# Editing a minibinder against a nitroreductase domain-containing protein

The target is a nitroreductase domain-containing protein from Lactobacillaceae.

Target sequence: MILFGANHEKLWDIVGKRLKSEVPTKEAYQKTLEKINAFKSAFGTVMYYTDMDVVHRFENDFALYADNFAEWAEQAQGNAQFTVWTSLAENGIGANLQHYNPLIDDEVKEAFGIPDSWKLRAQMDFGSIEAPAGEKEFMSDEDRFKVLK

Starting binder sequence: MREIESLRRRRKSKSGHIFYPELYYYYDEDKKRYEPTSAEIFSEDGSPLSAFEVARGIIVMYRVAKERF

Folding the sequences together gives this model.
């Protein structure tokens, strides 16, 4: 699903509003809104969905591999997102990959009439010149990886 | 309610798979110009698109939206 103009802006307004309850202070929320407004200023957003009815159908038809199909669907999402991202970059179109799912899923579903079987996997805003890929996620390096002896 | 119009393009992948990028847009009376709202990409036979076909469709619709609006 590809969003432009008012629908693109509506998505990022949903995200910004939903994140208010996820931050502890007014100052933290202000920084969050600055980031969301940067995404909102892009040209459009690609919304990545997996149709879970398709995944469950394969699980039923090939029961010996049932545990693998959900994992393979997630791997296919990674491949598709990377392919689209690099293809956009090769054509001079900047993009950022975001994961505000599942926090936004219910509101996005209501706002855009998303089918019940569709699971939101990612959001990719695009149409900026490649420069702002440098906003760091503030998970500390210590939270990511520790070697203890 | 706004009147939604569309522009559809026809493309063929290297495998011969036919697909249609389609851009939806409306006339914005406050801005006095056409504004894009959304796009979709679908195959002629209803079969799934490859990631390369999806990417090509996005690029096509992005360029149409920038050039025409």
């Amino acid at each position: 699903m590809i969003l432009f103009g008012a629908n693109h802006e509506k998505l990022w307004d949903i995200v910004g509003k939903r994140l208010k309850s996820e931050v502890p202070t007014k100052e933290a929320y202000q920084k969050t809104l600055e980031k969301i407004n940067a995404f909102k200023s892009a040209f459009g957003t690609v919304m990545y969905y997996t149709d879970m009815d398709v995944v469950h159908r394969f699980e039923n038809d090939f029961a010996l591999y049932a545990d693998n199909f959900a994992e393979w669907a997630e791997q296919a999402q990674g491949n598709a997102q990377f392919t689209v991202w690099t293809s956009l970059a090769e054509n001079g179109i900047g993009a950022n990959l975001q994961h505000y799912n599942p926090l936004i899923d219910d509101e996005v579903k209501e706002a855009f009439g998303i089918p019940d079987s569709w699971k939101l996997r990612a959001q990719m805003d695009f149409g900026s010149i490649e420069a702002p890929a440098g906003e760091k996620e503030f998970m500390s390096d210590e939270d990511r990886f520790k070697v203890l002896k | 309610m706004r009147e939604i119009e569309s522009l559809r393009r026809r493309r063929k992948s290297k495998s011969g798979h036919i697909f249609y990028p389609e851009l939806y847009y409306y006339y914005d009376e406050d801005k006095k110009r056409y504004e894009p709202t959304s796009a979709e990409i679908f195959s002629e036979d209803g079969s799934p698109l490859s990631a390369f076909e999806v990417a090509r469709g996005i690029i096509v619709m992005y360029r149409v939206a920038k050039e025409r609006f």

Every structure here is predicted, and every verdict on binding is computed from those structures rather than measured.

## Trial 1: R63L

R63L leaves the binder about as likely to bind as before, by the model. Arg63, on the binder's helix, forms a hydrogen bond with target Asn91, whereas leucine finds no lasting partner. That bond therefore appears dispensable. The starting design remains the parent sequence.

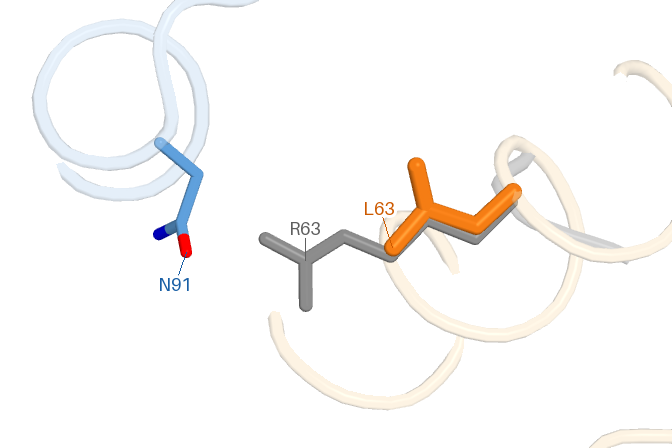
R63L beside target Asn91, with the old side chain in gray, the new one in orange and target residues in blue. The close-ups each come from a single predicted structure, whose polar contacts are dashed; the text counts only contacts that most of the models share.

## Trial 2: Y62R/R63Q

With Y62R/R63Q, the model rates the binder less likely to bind. In the parent sequence, Tyr62 rests against target Phe43, Ile93, Phe126 and Gly127, while Arg63 bonds to Asn91. The variant cannot be placed reliably, so its contacts are unknown. Since position 63 tolerates leucine, suspicion falls on exchanging the aromatic ring for a charge beside a nonpolar patch. Neither edit is kept.

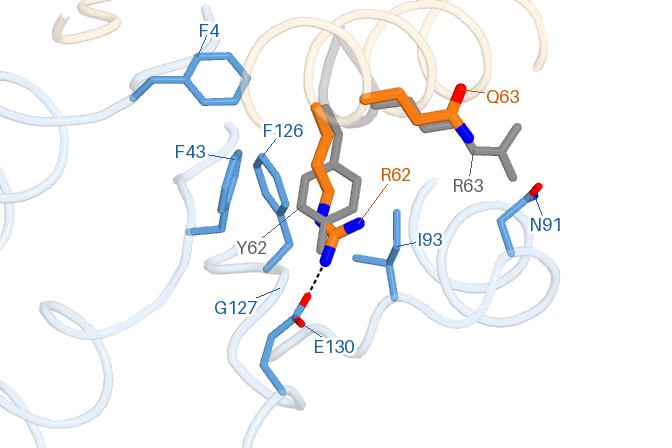
Y62R/R63Q with target residues including Phe43, Asn91, Ile93 and Phe126.

## Trial 3: R2V/I59F

R2V/I59F lowers the predicted likelihood of binding. Binder Arg2, in a loop, only grazes target Ala6, but Ile59 on the helix fits against target Ser87, Leu88, Asn91 and Ile93. No dependable pose emerges after the edits. A rigid phenyl ring may be too bulky for that space, although the valine could also contribute. Both are discarded.

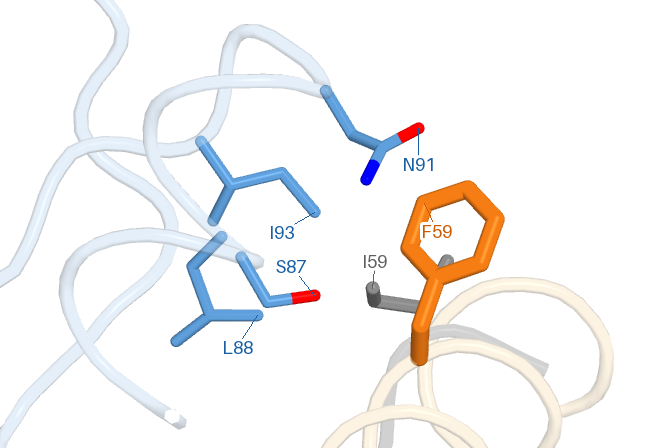
I59F among target Ser87, Leu88, Asn91 and Ile93.

## Trial 4: L23F/K66E

The L23F/K66E variant is less likely to bind, by the model. Leu23, on the binder's second strand, normally meets target Phe4, and Lys66, on the helix, lies against target Phe43. The new arrangement is too uncertain to read. Phenylalanine might crowd Phe4, or glutamate might cover Phe43 less well than lysine's long carbon chain. The parent sequence stands.

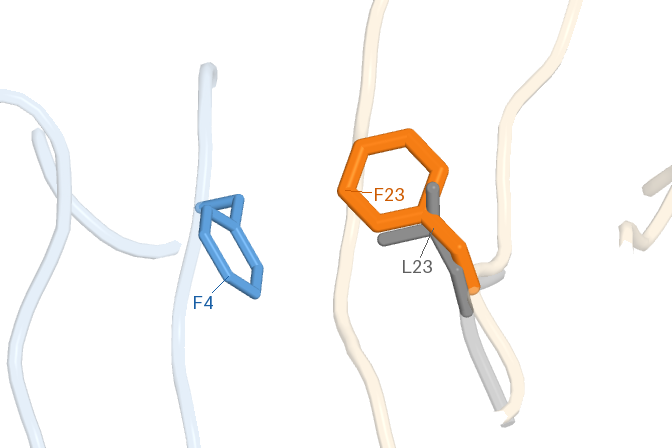
L23F next to target Phe4.

## Trial 5: T37A/A51P

T37A/A51P makes the binder more likely to bind, according to the model. Position 37 lies on the binder's third strand, which pairs with a target strand through backbone hydrogen bonds. Alanine preserves the bond to target Phe4 and adds a backbone hydrogen bond to Asn7, perhaps because a smaller side chain allows a closer approach.

On the helix, Pro51 touches target Ala80 and Thr83 just as alanine does, and its ring may stiffen the local backbone. Either edit could be responsible, and both enter the parent sequence.

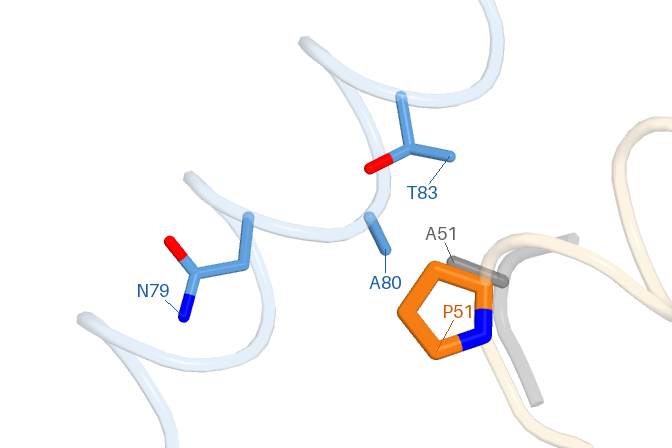
A51P near target Asn79, Ala80 and Thr83.

## Trial 6: A37S/I59L

Binding becomes less likely with A37S/I59L, in the model's estimate. Serine retains the backbone bonds to target Phe4 and Asn7. Leu59 still reaches target Leu88 and Asn91 but loses Ser87 and Ile93, and the bond from binder Arg63 to Asn91 disappears. Leucine branches farther from the backbone than isoleucine, so a poorer fit at 59 is plausible, though not isolated. The pair is dropped.

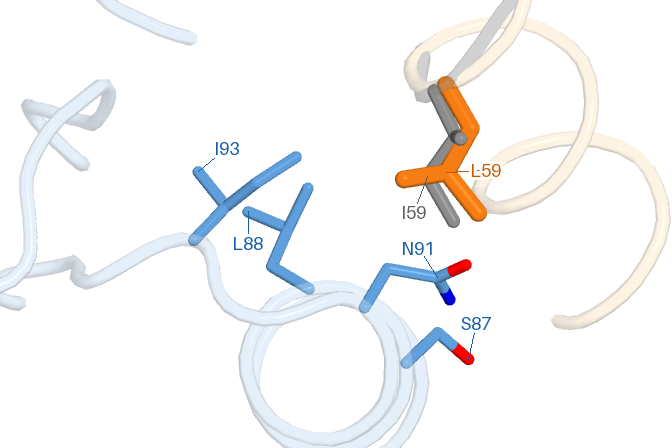
I59L with target Ser87, Leu88, Asn91 and Ile93.

## Trial 7: Y62Q

Y62Q leaves the binder far less likely to bind, by the model. Tyrosine's contacts with target Phe43, Ile93, Phe126 and Gly127 give way to a complex with no trustworthy arrangement. Because this is a single edit, the loss belongs to position 62. The patch probably needs a broad, largely nonpolar surface, which neither glutamine nor the earlier arginine supplies. Tyr62 stays.

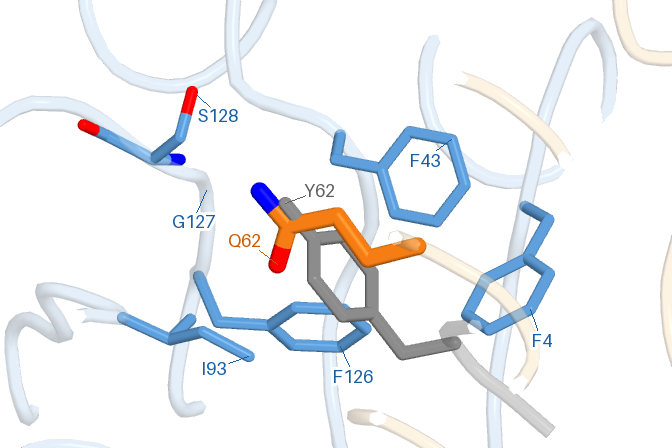
Y62Q with target residues including Phe43, Ile93, Phe126 and Gly127.

## Trial 8: A55I/I58Y/K66E

For A55I/I58Y/K66E, the predicted chance of binding falls sharply. In the parent helix, Ala55 sits against target Val84, Ile58 against target Ile2, Val46 and Val84, and Lys66 against target Phe43. The model cannot settle on a pose for the variant. Enlarging neighboring residues on the contact face could push the helix away, but K66E also appears in an earlier setback, so blame cannot be assigned. None is retained.

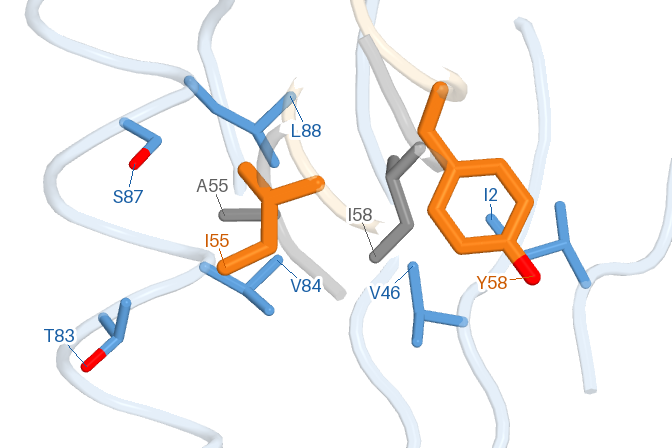
A55I and I58Y with target residues including Ile2, Val46 and Val84.

## Trial 9: Y26L/F52S

The model finds Y26L/F52S less likely to bind. On the second strand, position 26 trades a glancing contact with target Ala6 for one with Asn7. On the helix, Ser52 merely brushes target Thr83, where phenylalanine sits snugly.

Elsewhere, binder Phe69 gains target Gly5 and Phe43, while binder Pro36 loses Phe4 and Tyr62 loses Gly127. These scattered changes do not single out a cause, and the parent sequence is unchanged.

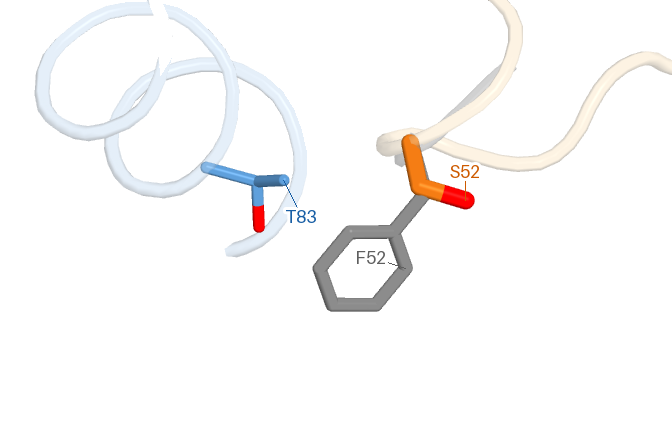
F52S beside target Thr83.

## Trial 10: I58V

I58V is more likely to bind than the parent sequence, by the model. Valine is one carbon smaller yet keeps the contacts with target Ile2, Val46 and Val84. Its binder neighbors gain partners: Pro51 reaches target Asn79, Ala55 reaches Thr83 and Met61 reaches Ile2, although Tyr62 loses Gly127. A smaller side chain that is still hydrophobic seems to let the helix seat better. Val58 is carried forward.

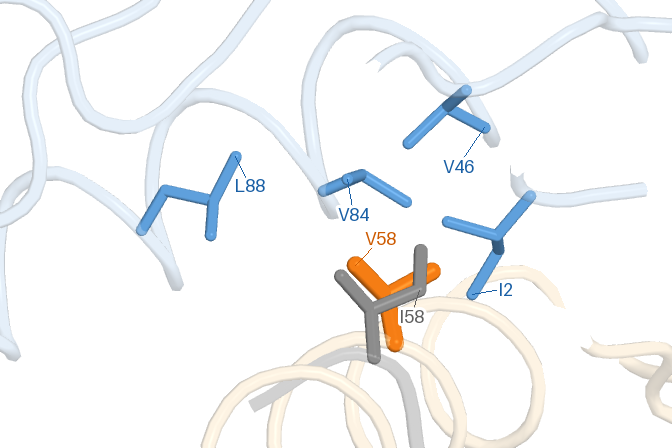
I58V among target Ile2, Val46, Val84 and Leu88.

## Trial 11: D30E/A37T

D30E/A37T reduces the modelled likelihood of binding. Binder position 30, in a loop, has no persistent target contact with either acid. Restoring Thr37 preserves the backbone pairing with target Phe4 but removes the bond to Asn7. This mirrors trial 5 and supports alanine at 37, although an indirect effect of Glu30 remains possible. Both edits are set aside.

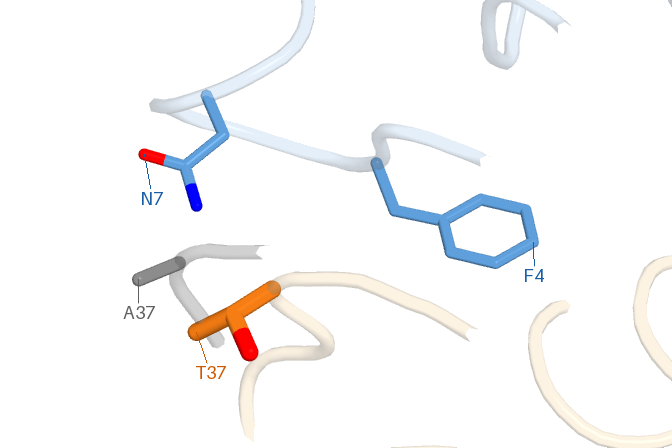
A37T near target Phe4 and Asn7.

## Trial 12: P21G/F52E

With P21G/F52E, the binder becomes more likely to bind, as the model judges it. Position 21, on the second strand, stays clear of the target before and after, and Glu52 only skims target Thr83, giving up phenylalanine's closer contact. The contacts do not explain the gain. They do show that a ring at 52 is not required, so its loss alone may not explain trial 9. Both edits join the parent sequence.

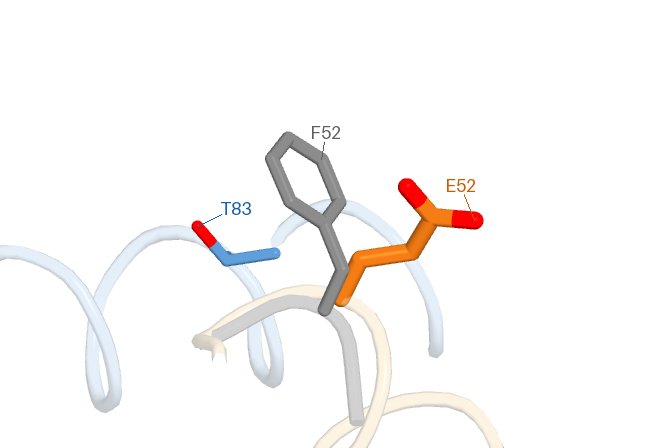
F52E beside target Thr83.

## Trial 13: P51V/Y62L

P51V/Y62L comes out less likely to bind in the model. Val51 keeps proline's contacts with target Asn79, Ala80 and Thr83. Leu62 holds on to target Phe126 but exchanges Phe43 and Ile93 for Ile2 and Phe4.

The binder also shifts: its Ile59 gains target Leu88 and Asn91, while its Val54 loses Val84 and its Val58 loses Val46. Hydrophobicity alone may be insufficient at 62, with tyrosine's size and flat shape helping to position the helix, though P51V could share the blame. Neither edit is adopted.

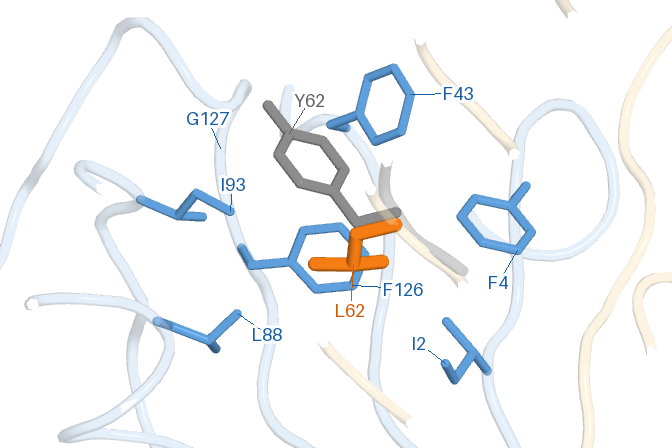
Y62L with target residues including Ile2, Phe4, Phe43, Ile93 and Phe126.

## Trial 14: Y26I/A37N/V58T

By the model, Y26I/A37N/V58T is much less likely to bind. In the parent sequence, Tyr26 grazes target Ala6, Ala37 bonds to target Phe4 and Asn7, and Val58 nestles against target Ile2, Val46 and Val84. The variant's placement is unreliable. Threonine resembles valine in shape but would put a hydroxyl among nonpolar side chains, and asparagine could disturb the strand pairing. These remain inferences, and all three edits are dropped.

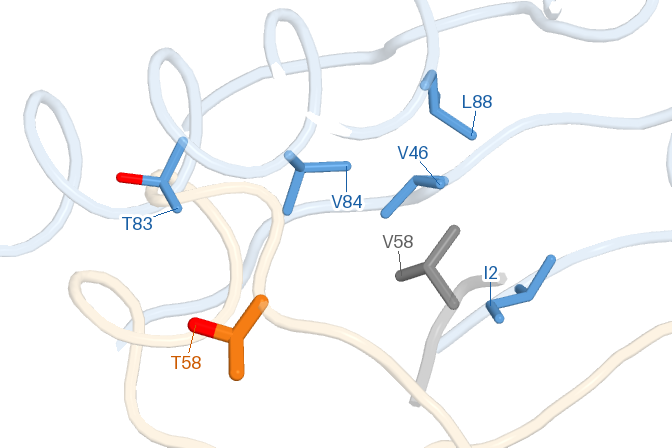
V58T, laid onto the parent sequence's pose, with target residues including Ile2, Val46 and Val84.

## Trial 15: V54M/K66R/R68N

The helix edits V54M/K66R/R68N raise the predicted likelihood of binding. Position 54 moves from target Val84 to Ala80 with the longer, more flexible methionine. Arg66 keeps lysine's contact with target Phe43, and its flat, positive end may suit an aromatic ring. Position 68 has no stable target contact in either form. The contributions cannot be separated, and all three pass into the parent sequence.

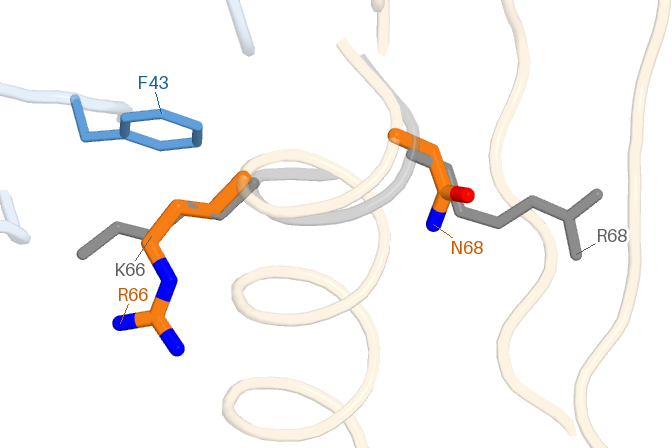
K66R and R68N with target Phe43.

## Trial 16: P36I

P36I makes binding less likely, according to the model. On the third strand, isoleucine still touches target Phe4, but binder Leu23 loses its own contact with that ring. Proline's compact shape probably lets positions 23 and 36 share Phe4, so an edit can keep its own contact while costing a neighbor's. Pro36 stays.

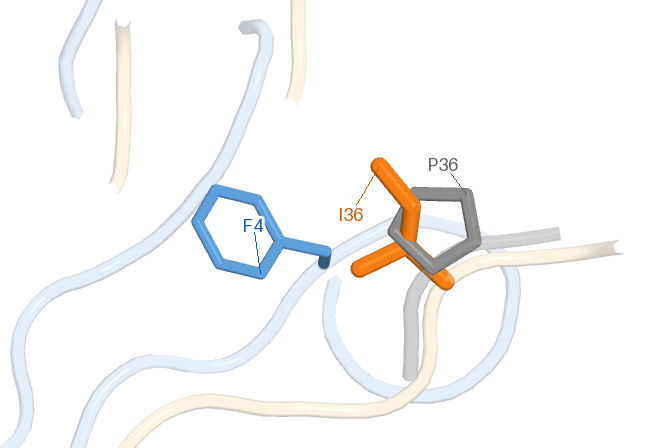
P36I against target Phe4.

## Trial 17: Y24F/E35V

Y24F/E35V is about as likely to bind as the parent sequence, by the model. These positions, on the second and third strands, make no sustained target contact before or after. Binder Tyr62 regains target Gly127 without evident benefit, and the edits are not taken up.

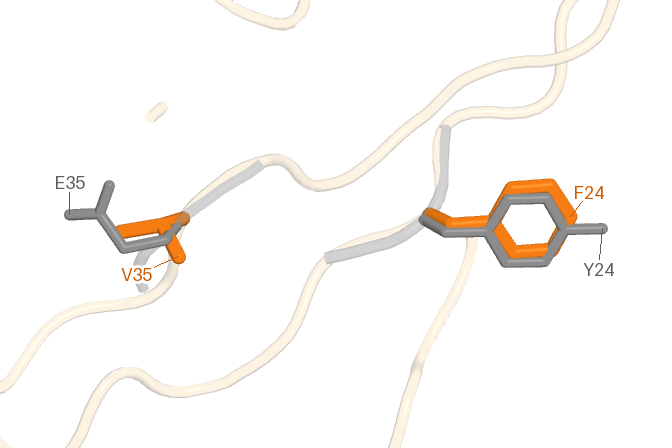
Y24F/E35V, with no target residue close enough to be drawn.

## The final design

The best design overall comes from trial 15 and carries P21G/T37A/A51P/F52E/V54M/I58V/K66R/R68N. By the model, it is far more likely to bind than the starting design, and its interface is predicted with confidence.

Final binder sequence: MREIESLRRRRKSKSGHIFYGELYYYYDEDKKRYEPASAEIFSEDGSPLSPEEMARGVIVMYRVARENF

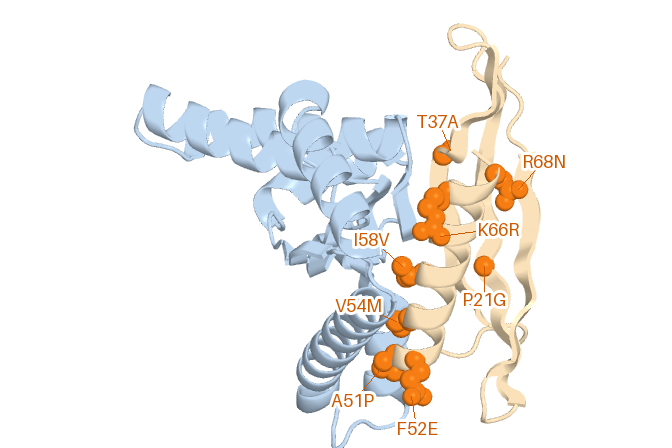
The final complex, with the target in pale blue, the binder in pale orange and side chains that differ from the start as orange spheres.

## What this target wants from a binder

The predictions favor a strand that pairs with the target's N-terminal strand, alongside a closely fitted helix. Binder Ala37 and Ala39 make backbone bonds to target Phe4 and Ile2, and Ala37 also bonds to Asn7. Leu23 and Pro36 together cover Phe4.

On the helix, the clearest preferences are a large aromatic residue at 62, here tyrosine against target Phe43, Ile93 and Phe126, and a small hydrophobic valine at 58 against target Ile2, Val46 and Val84. With less direct evidence, the model favors Pro51, Met54 and a small Ala55 along the target helix bearing Ala80, Thr83 and Val84, isoleucine at 59 near Ser87 and Asn91, and a long, positive side chain at 66 over Phe43. Neither a ring at 52 nor the hydrogen bond from 63 appears necessary.

The predictions argue most directly against glutamine at 62 and isoleucine at 36. Combined edits also suggest avoiding other nonaromatic residues at 62, extra bulk at 23, 37, 55, 58 or 59, leucine at 59, a polar group at 58 and a negative charge at 66.